Target, a bacterial mannose-6-phosphate isomerase-like protein of the cupin superfamily (possibly one domain of it): MIRRSGEYRTEQREEMRGGKGTVTIEHFWEPKTEMRSHTRMCAKLTIPPGGSIGFHPHDAEEEIFVVIRGTAEADDNGEVVQLGVGDTLLTGNGDGHAIRCTSEEPLELLAVIATY

Starting binder, a 118-residue nanobody: EVQLQESGGGLVQAGGSLRLSCAASGSIFDEYNMGWYRQAPGKQREVVAVIFSSGKIYYVDSVKGRFTISRDNAKNTVYLQMNSLKPEDTAVYYCNVDPVGIPGDQEWGKGTLVTVSS

This is the structural model for those sequences.
Amino acid sequence: MIRRSGEYRTEQREEMRGGKGTVTIEHFWEPKTEMRSHTRMCAKLTIPPGGSIGFHPHDAEEEIFVVIRGTAEADDNGEVVQLGVGDTLLTGNGDGHAIRCTSEEPLELLAVIATY
Amino acid sequence: EVQLQESGGGLVQAGGSLRLSCAASGSIFDEYNMGWYRQAPGKQREVVAVIFSSGKIYYVDSVKGRFTISRDNAKNTVYLQMNSLKPEDTAVYYCNVDPVGIPGDQEWGKGTLVTVSS
């Protein structure tokens, strides 16, 4: 299956996980109906300058972030770290994370959530 | 669609207790993580407690040993028992649900105010 840029199901989440601003989510594929593996999300997240996704835990699943544009400050289970393009964050099994945009341009992330 | 109705907020003296409730209508309860967040005046909303669909529980460090999250599947309701309340627990408390393994958005309740007086 092929889906073209501009054809993704797009949603907006205000104050996602208690964060700041509006996060745009472009779902590349739908879980269960299109992705038959145990994949709960495969999407691009866009976080505006000064925006964030608030701290939240993950259980029985893993979330991968890949920074594809911009820069971020991440809270990796209590450890604050700076991320740039090409850097990745893996969170799961009872750990939590938060992430905010630190660049003047929007932060763009590839996000994948796999469940067990 | 899931709709959330919170109750149990109010004014309480320090050292006191409150029990918050959040009833979920049309809920697929065993497919949702459920939780409580709070927002103090002038601060960002922060996680307080999460009960996962697996039954595992997360608490923020500041409430461990004082707060207990639980759910009642027969009533589609999640609870937050708040004991040994402190003035710094004063906030609007929001119920949150997050779908697990299904498409959908997180949902928030409208919030219930908890005020802890000294």

The site on the target includes strand residues Arg13, Arg40, Met41 and His56 to His58, along with loop residues Glu15 to Lys20, Lys32, Phe55 and Asp59. Numbering runs sequentially along each chain, not by an antibody scheme. All structures and binding outcomes here are computed, and none is measured.

Mutations are always in the binder, and each variant is compared with the baseline, the best design so far. The starting nanobody has no reliable pose, so its contacts are unknown.

## Variant 1: D98Q

Asp98 in CDR3 becomes a neutral glutamine. This variant is predicted to bind more weakly than the baseline. The pose stays uncertain, though the lost negative charge may matter at a site with several arginines.

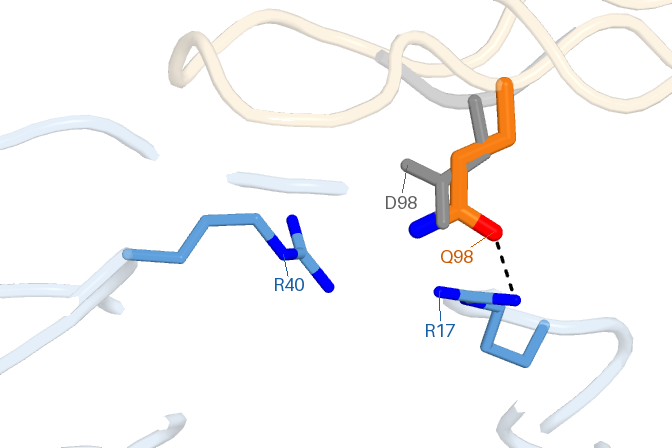
D98Q beside target Arg17 and Arg40, with the old side chain gray, the new one orange and target residues blue. Dashes in these pictures mark polar contacts in a single prediction; the text counts only contacts that most of the models share.

## Variant 2: F52R

Aromatic Phe52 in CDR2 becomes a flexible, positive arginine. The predicted call is worse. No dependable pose emerges to show why.

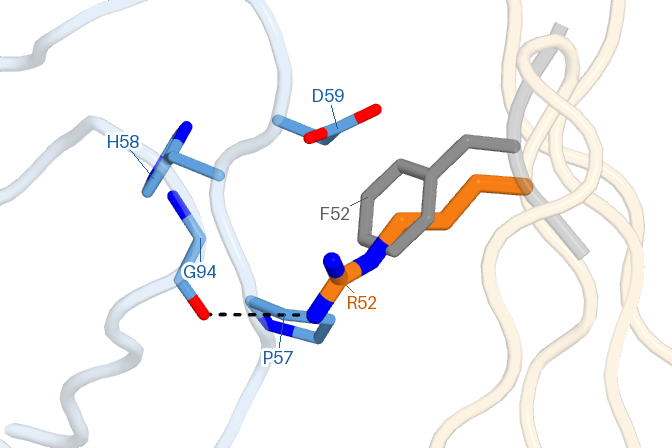
F52R with target Pro57, His58, Asp59 and Gly94.

## Variant 3: F52K+K56R

Phe52 becomes lysine, and Lys56, also in CDR2, becomes arginine. This binder is expected to hold the target less tightly than the baseline. It has no clear pose either, but losing the ring at 52 is the common thread with variant 2.

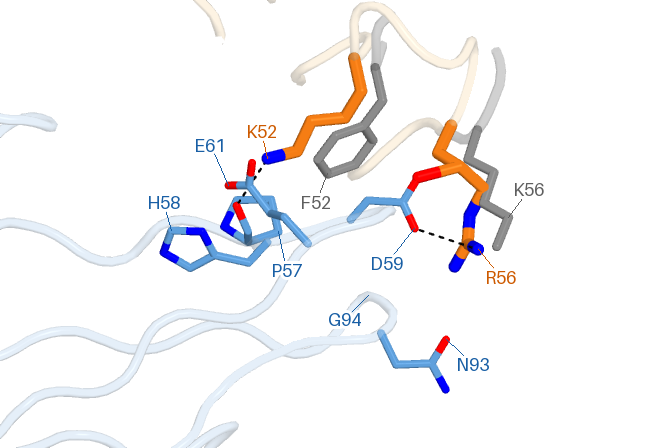
F52K+K56R with target Pro57 to Asp59, Glu61, Asn93 and Gly94.

## Variant 4: Y58I

Tyr58 in CDR2 gives way to a smaller, branched isoleucine. Predicted binding goes down. The pose remains unresolved, so a need for an aromatic face here is only a guess.

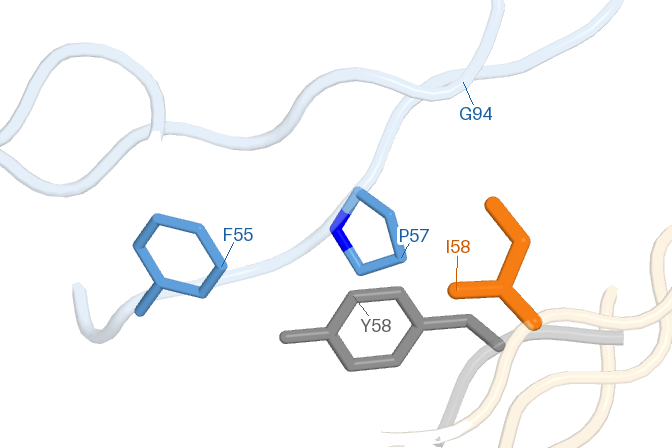
Y58I with target Phe55, Pro57 and Gly94.

## Variant 5: V50L+K56E+I102V

Val50 in CDR2 grows, Lys56 reverses charge, and Ile102 in CDR3 shrinks. On balance, predicted binding barely moves, and the baseline stays. With the binder still unplaced, this says little about any one position.

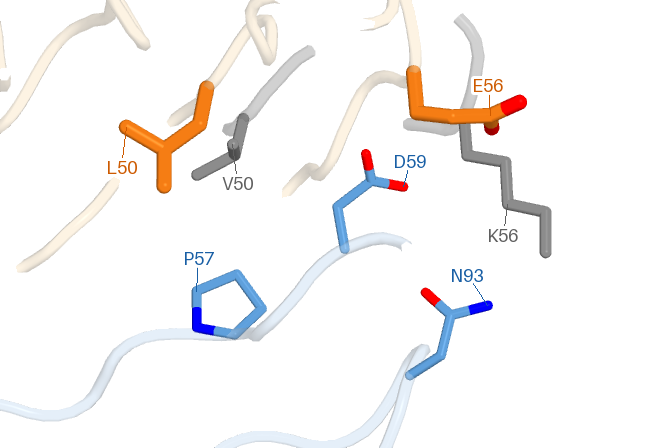
K56E and V50L with target Pro57, Asp59 and Asn93.

## Variant 6: Y58D+P99W

Tyr58 becomes a small acid, and Pro99 in CDR3 a bulky tryptophan. The variant is predicted to show weaker binding than the baseline. There is no trustworthy pose, and either mutation could be responsible.

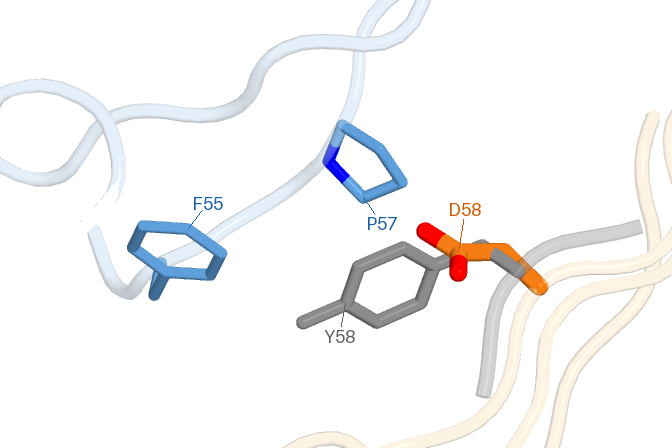
Y58D with target Phe55 and Pro57.

## Variant 7: Q106E

Gln106 in CDR3 gains a negative charge with little change in shape. The computed verdict is better, and Q106E enters the baseline.

A well-defined pose now appears. Glu106 lies against target Arg17, forms a salt bridge with it and hydrogen-bonds to its backbone. The added charge likely anchors CDR3. Binder Asp98 pairs with target Arg17 and Arg40 in this pose, which may explain variant 1.

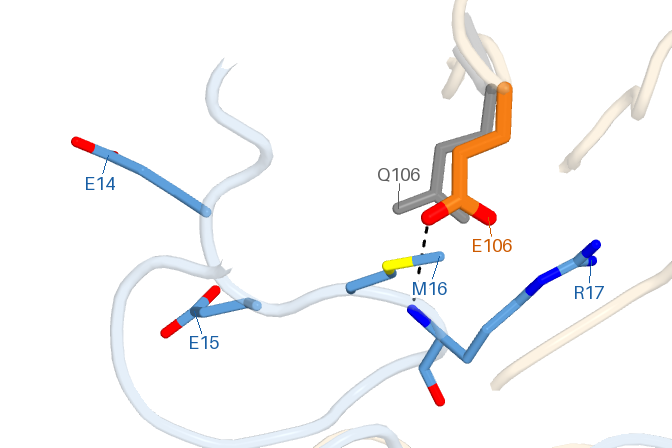
Q106E with target Glu14, Glu15, Met16 and Arg17.

## Variant 8: V50A+E106D

Both side chains get shorter: Val50, which rests on target Pro57, and Glu106, which grips target Arg17. The binder is expected to bind less well, and the pose becomes uncertain again. Aspartate may fall short of Arg17, alanine may leave a gap at Pro57, or both.

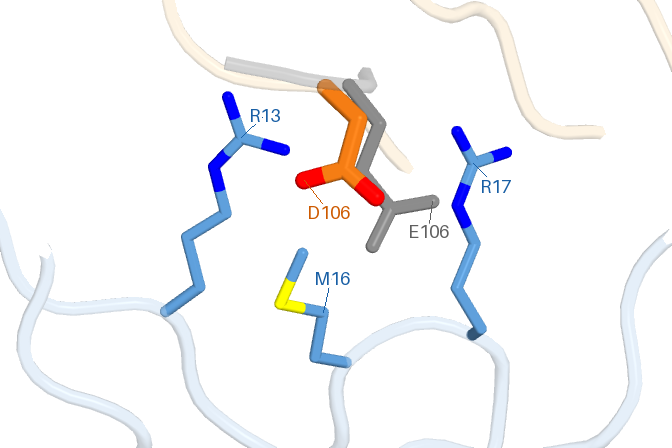
E106D with target Arg13, Met16 and Arg17.

## Variant 9: Y58G+G101R

Tyr58 sits against target Pro57, while Gly101 in CDR3 only grazes target Lys32 and Arg40. Predicted binding drops sharply, and the defined pose is lost. Removing the ring probably costs packing, and the new arginine could be repelled by its two positive neighbors.

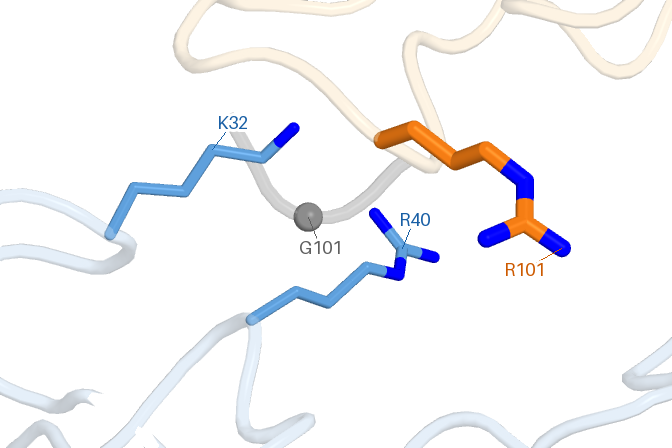
G101R with target Lys32 and Arg40.

## Variant 10: K56R+D98E

Both mutations preserve charge. Lys56 lies against target Asp59 in a salt bridge, and Asp98 bridges to target Arg17 and Arg40. The predicted direction is upward, and both are carried forward.

Those contacts survive, and Arg56 adds a hydrogen bond to target Asn93. Framework Val47 and Trp108 gain packing on target Phe55 and Gly18, respectively, while binder Pro99 loses a backbone hydrogen bond to Arg40. Longer side chains may seat the binder better, though the credit cannot be divided.

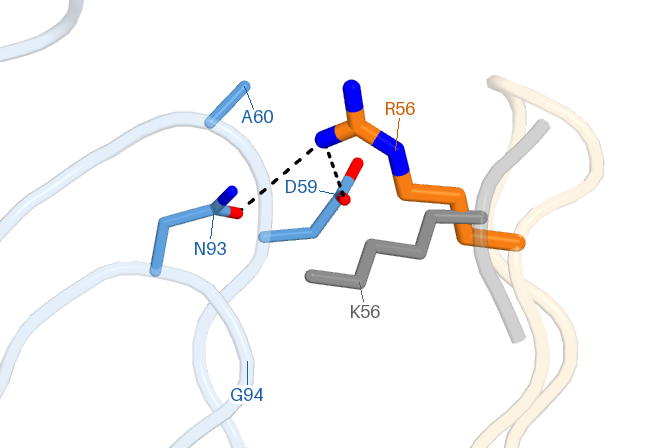
K56R with target Asp59, Ala60, Asn93 and Gly94.

## Variant 11: F52T+E106Y

Phe52 covers target Pro57, His58 and Asp59, and Glu106 holds target Arg17. This variant is predicted to bind far more weakly. No reliable pose remains, plausibly because a packing ring and a charged anchor go at once.

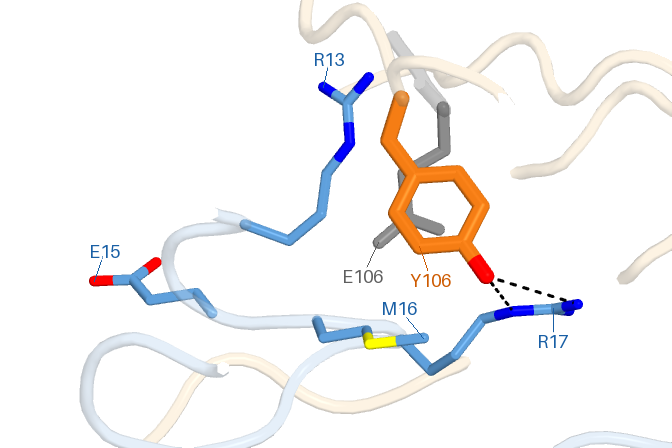
E106Y with target Arg13, Glu15, Met16 and Arg17.

## Variant 12: G101D+D105R

Gly101 just brushes target Lys32 and Arg40. Asp105, also in CDR3, bridges to target Arg13 but sits near the like-charged target Glu11. The predicted call is better, so both mutations join the baseline.

Asp101 forms a salt bridge with Lys32. Arg105 packs against Arg13, trading one repulsion for another. Binder Val100 gains a backbone hydrogen bond to Arg40 and Pro103 meets target Met41, while Trp108 leaves Gly18. The Lys32 bridge is a plausible source of the gain, but it is not tested alone.

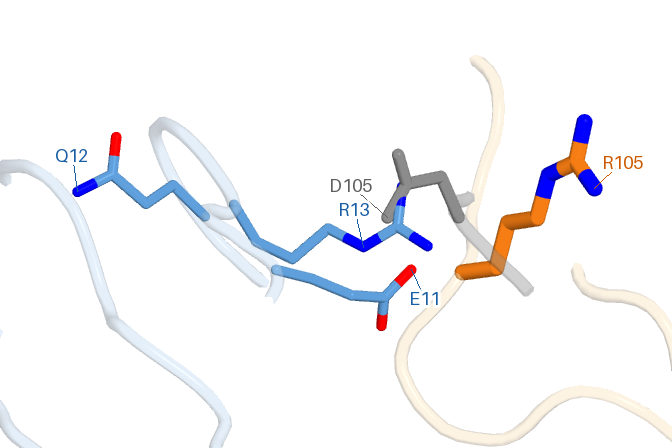
D105R with target Glu11, Gln12 and Arg13.

## Variant 13: F52P+P103E

Phe52 lies across target Pro57 to Asp59, and Pro103 in CDR3 rests on target Arg40 and Met41. The binder is expected to bind much less tightly than the baseline.

Pro52 makes no lasting contact, and Glu103 ends up near the like-charged target Glu30. Binder Arg56 gains a backbone hydrogen bond to Asp59, but the Ser54 hydrogen bond to Asp59 and the Asp101 bridge to Lys32 both go. Lost packing and repulsion together may displace the binder.

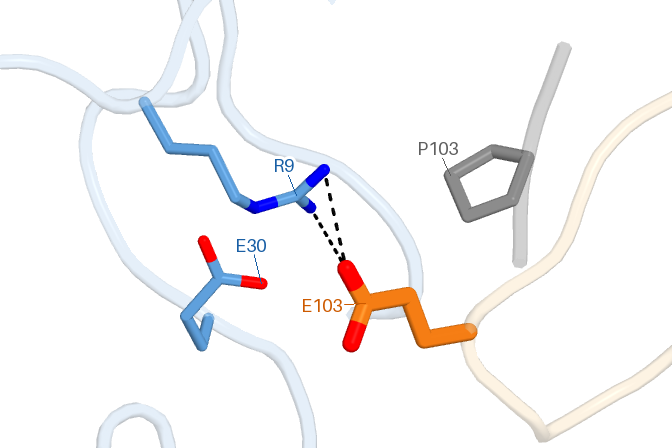
P103E with target Arg9 and Glu30, the old binder laid onto the new pose.

## Variant 14: Y58W

Tyr58, which touches target Pro57, becomes tryptophan. Predicted binding goes up, and Trp58 is kept. It now covers target Phe55 as well as Pro57. A broader aromatic face probably suits this nonpolar patch, consistent with the losses in variants carrying isoleucine, aspartate or glycine here.

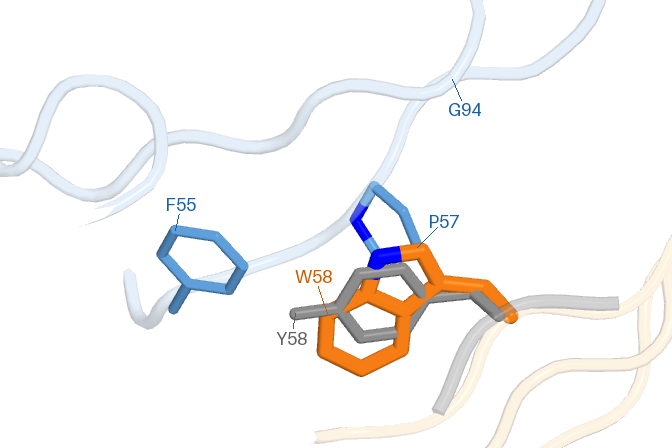
Y58W with target Phe55, Pro57 and Gly94.

## Variant 15: F52Y+G104D

Phe52, on target Pro57 to Asp59, gains a hydroxyl. Gly104 in CDR3, whose backbone hydrogen-bonds to target Arg13, gains an acidic side chain. The predicted direction is downward.

Tyr52 touches only Asp59, and Ser54 loses its hydrogen bond there. Asp104 keeps the backbone bond, packs on target Met16 and Met41 and bridges to Arg17, but approaches target Glu63. Trp58 adds a hydrogen bond to the target Gly94 backbone. The repulsion or the poorer fit at 52 may outweigh these additions.

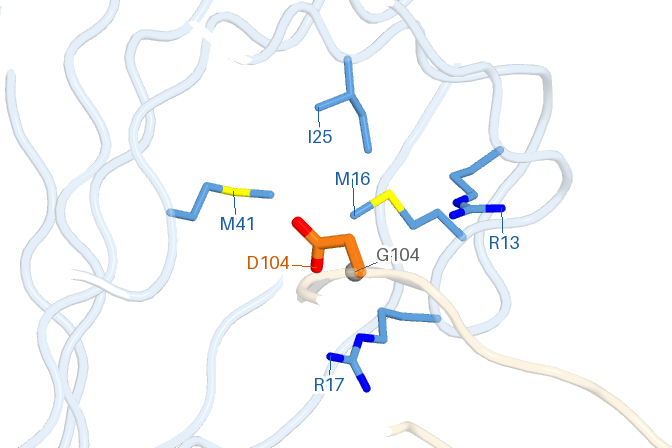
G104D with target Arg13, Met16, Arg17, Ile25 and Met41.

## Variant 16: P99G

Pro99 makes only glancing contact with target Arg40. The glycine variant is predicted to bind on par with the baseline, and it is not kept. Gly99 is just as peripheral, although binder Glu98 gains packing on Arg17. The proline ring seems dispensable.

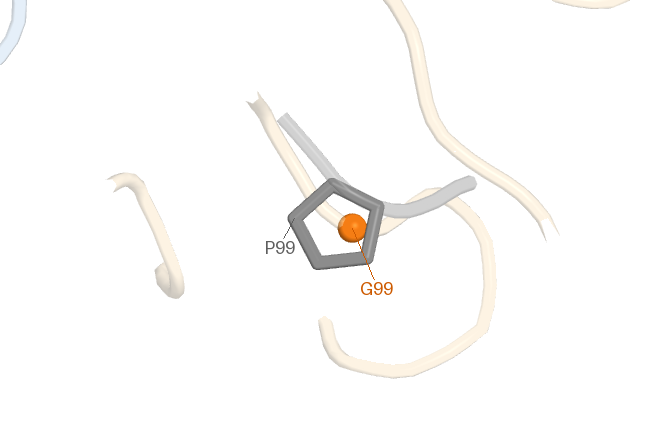
P99G, with no target residue close enough to draw.

## Variant 17: I28L+P99D+P103G

Ile28 in CDR1 has no stable target contact, Pro99 skims target Arg40, and Pro103 rests on Arg40 and Met41. The computed call is better, and all three are carried forward.

Leu28 stays out of the interface. Asp99 makes a backbone hydrogen bond to Arg40, Gly103 pairs backbone to backbone with the same residue, and Glu98 packs against Arg17. Proline has no backbone NH, so replacing both may let CDR3 bond more closely to this strand. Removing Pro99 alone was not enough in variant 16.

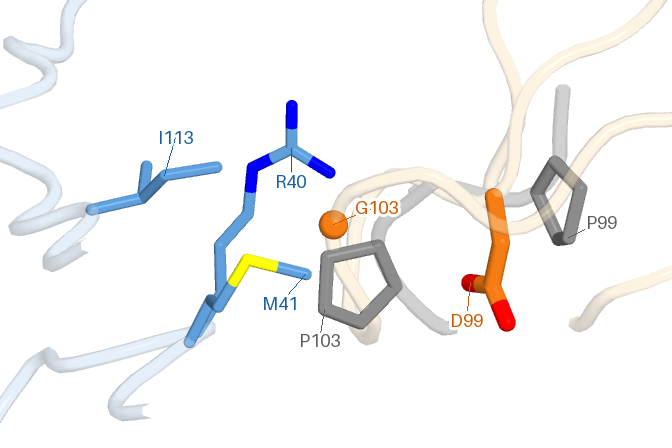
P103G and P99D with target Arg40, Met41 and Ile113.

## Variant 18: D30S

Asp30 in CDR1 has no persistent contact with the target. The serine variant is expected to bind about as well as the baseline, which stays. Ser30 also makes no lasting contact, the likely reason nothing changes.

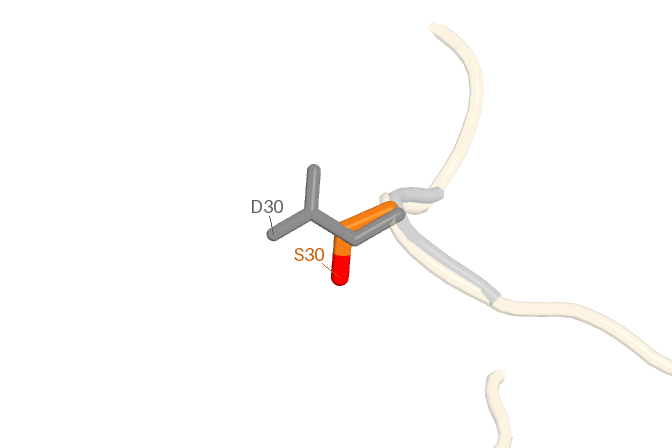
D30S, with no target residue close enough to draw.

## What the predictions favor

The best design is variant 17, predicted to bind far better than the start and with a well-defined interface. It carries I28L+K56R+Y58W+D98E+P99D+G101D+P103G+D105R+Q106E.

Final sequence: EVQLQESGGGLVQAGGSLRLSCAASGSLFDEYNMGWYRQAPGKQREVVAVIFSSGRIWYVDSVKGRFTISRDNAKNTVYLQMNSLKPEDTAVYYCNVEDVDIGGREEWGKGTLVTVSS

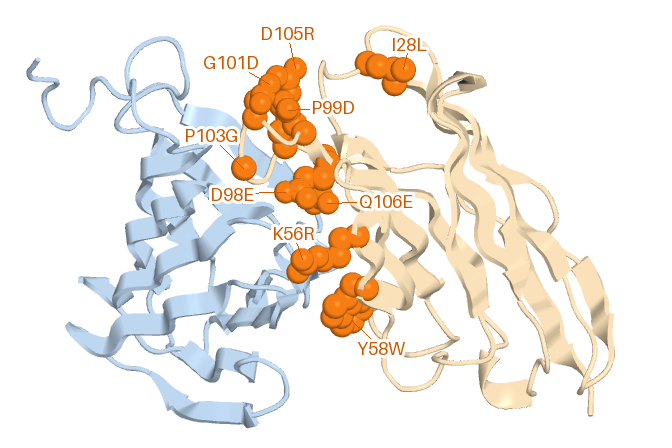
The final complex, with the target pale blue, the binder pale orange and side chains that differ from the start as orange spheres.

Against the target's Arg17, Arg40 and Lys32, the predictions favor acids in CDR3: glutamate at 98 and 106, and aspartate at 101. They also favor a loop whose backbone can hydrogen-bond to Arg40 and Arg13, here through Asp99, Gly103 and Gly104. Framework Tyr37 and Trp108 pack around Arg17, and framework Arg45 pairs with target Glu15.

Against target Phe55 to Asp59, they favor nonpolar packing from Val47, Val50, Phe52 and Trp58, with Ser54 and Arg56 satisfying Asp59. The clearest single-mutation gains are Q106E and Y58W.

Avoid replacing Phe52, since every variant that does so is predicted to bind worse. Also avoid shrinking position 58 or removing the acid at 98. Changing Glu106, placing arginine at 101 and adding acids at 103 or 104 look risky too, though each is seen only alongside another mutation. The CDR1 positions tried, 28 and 30, appear to contribute little.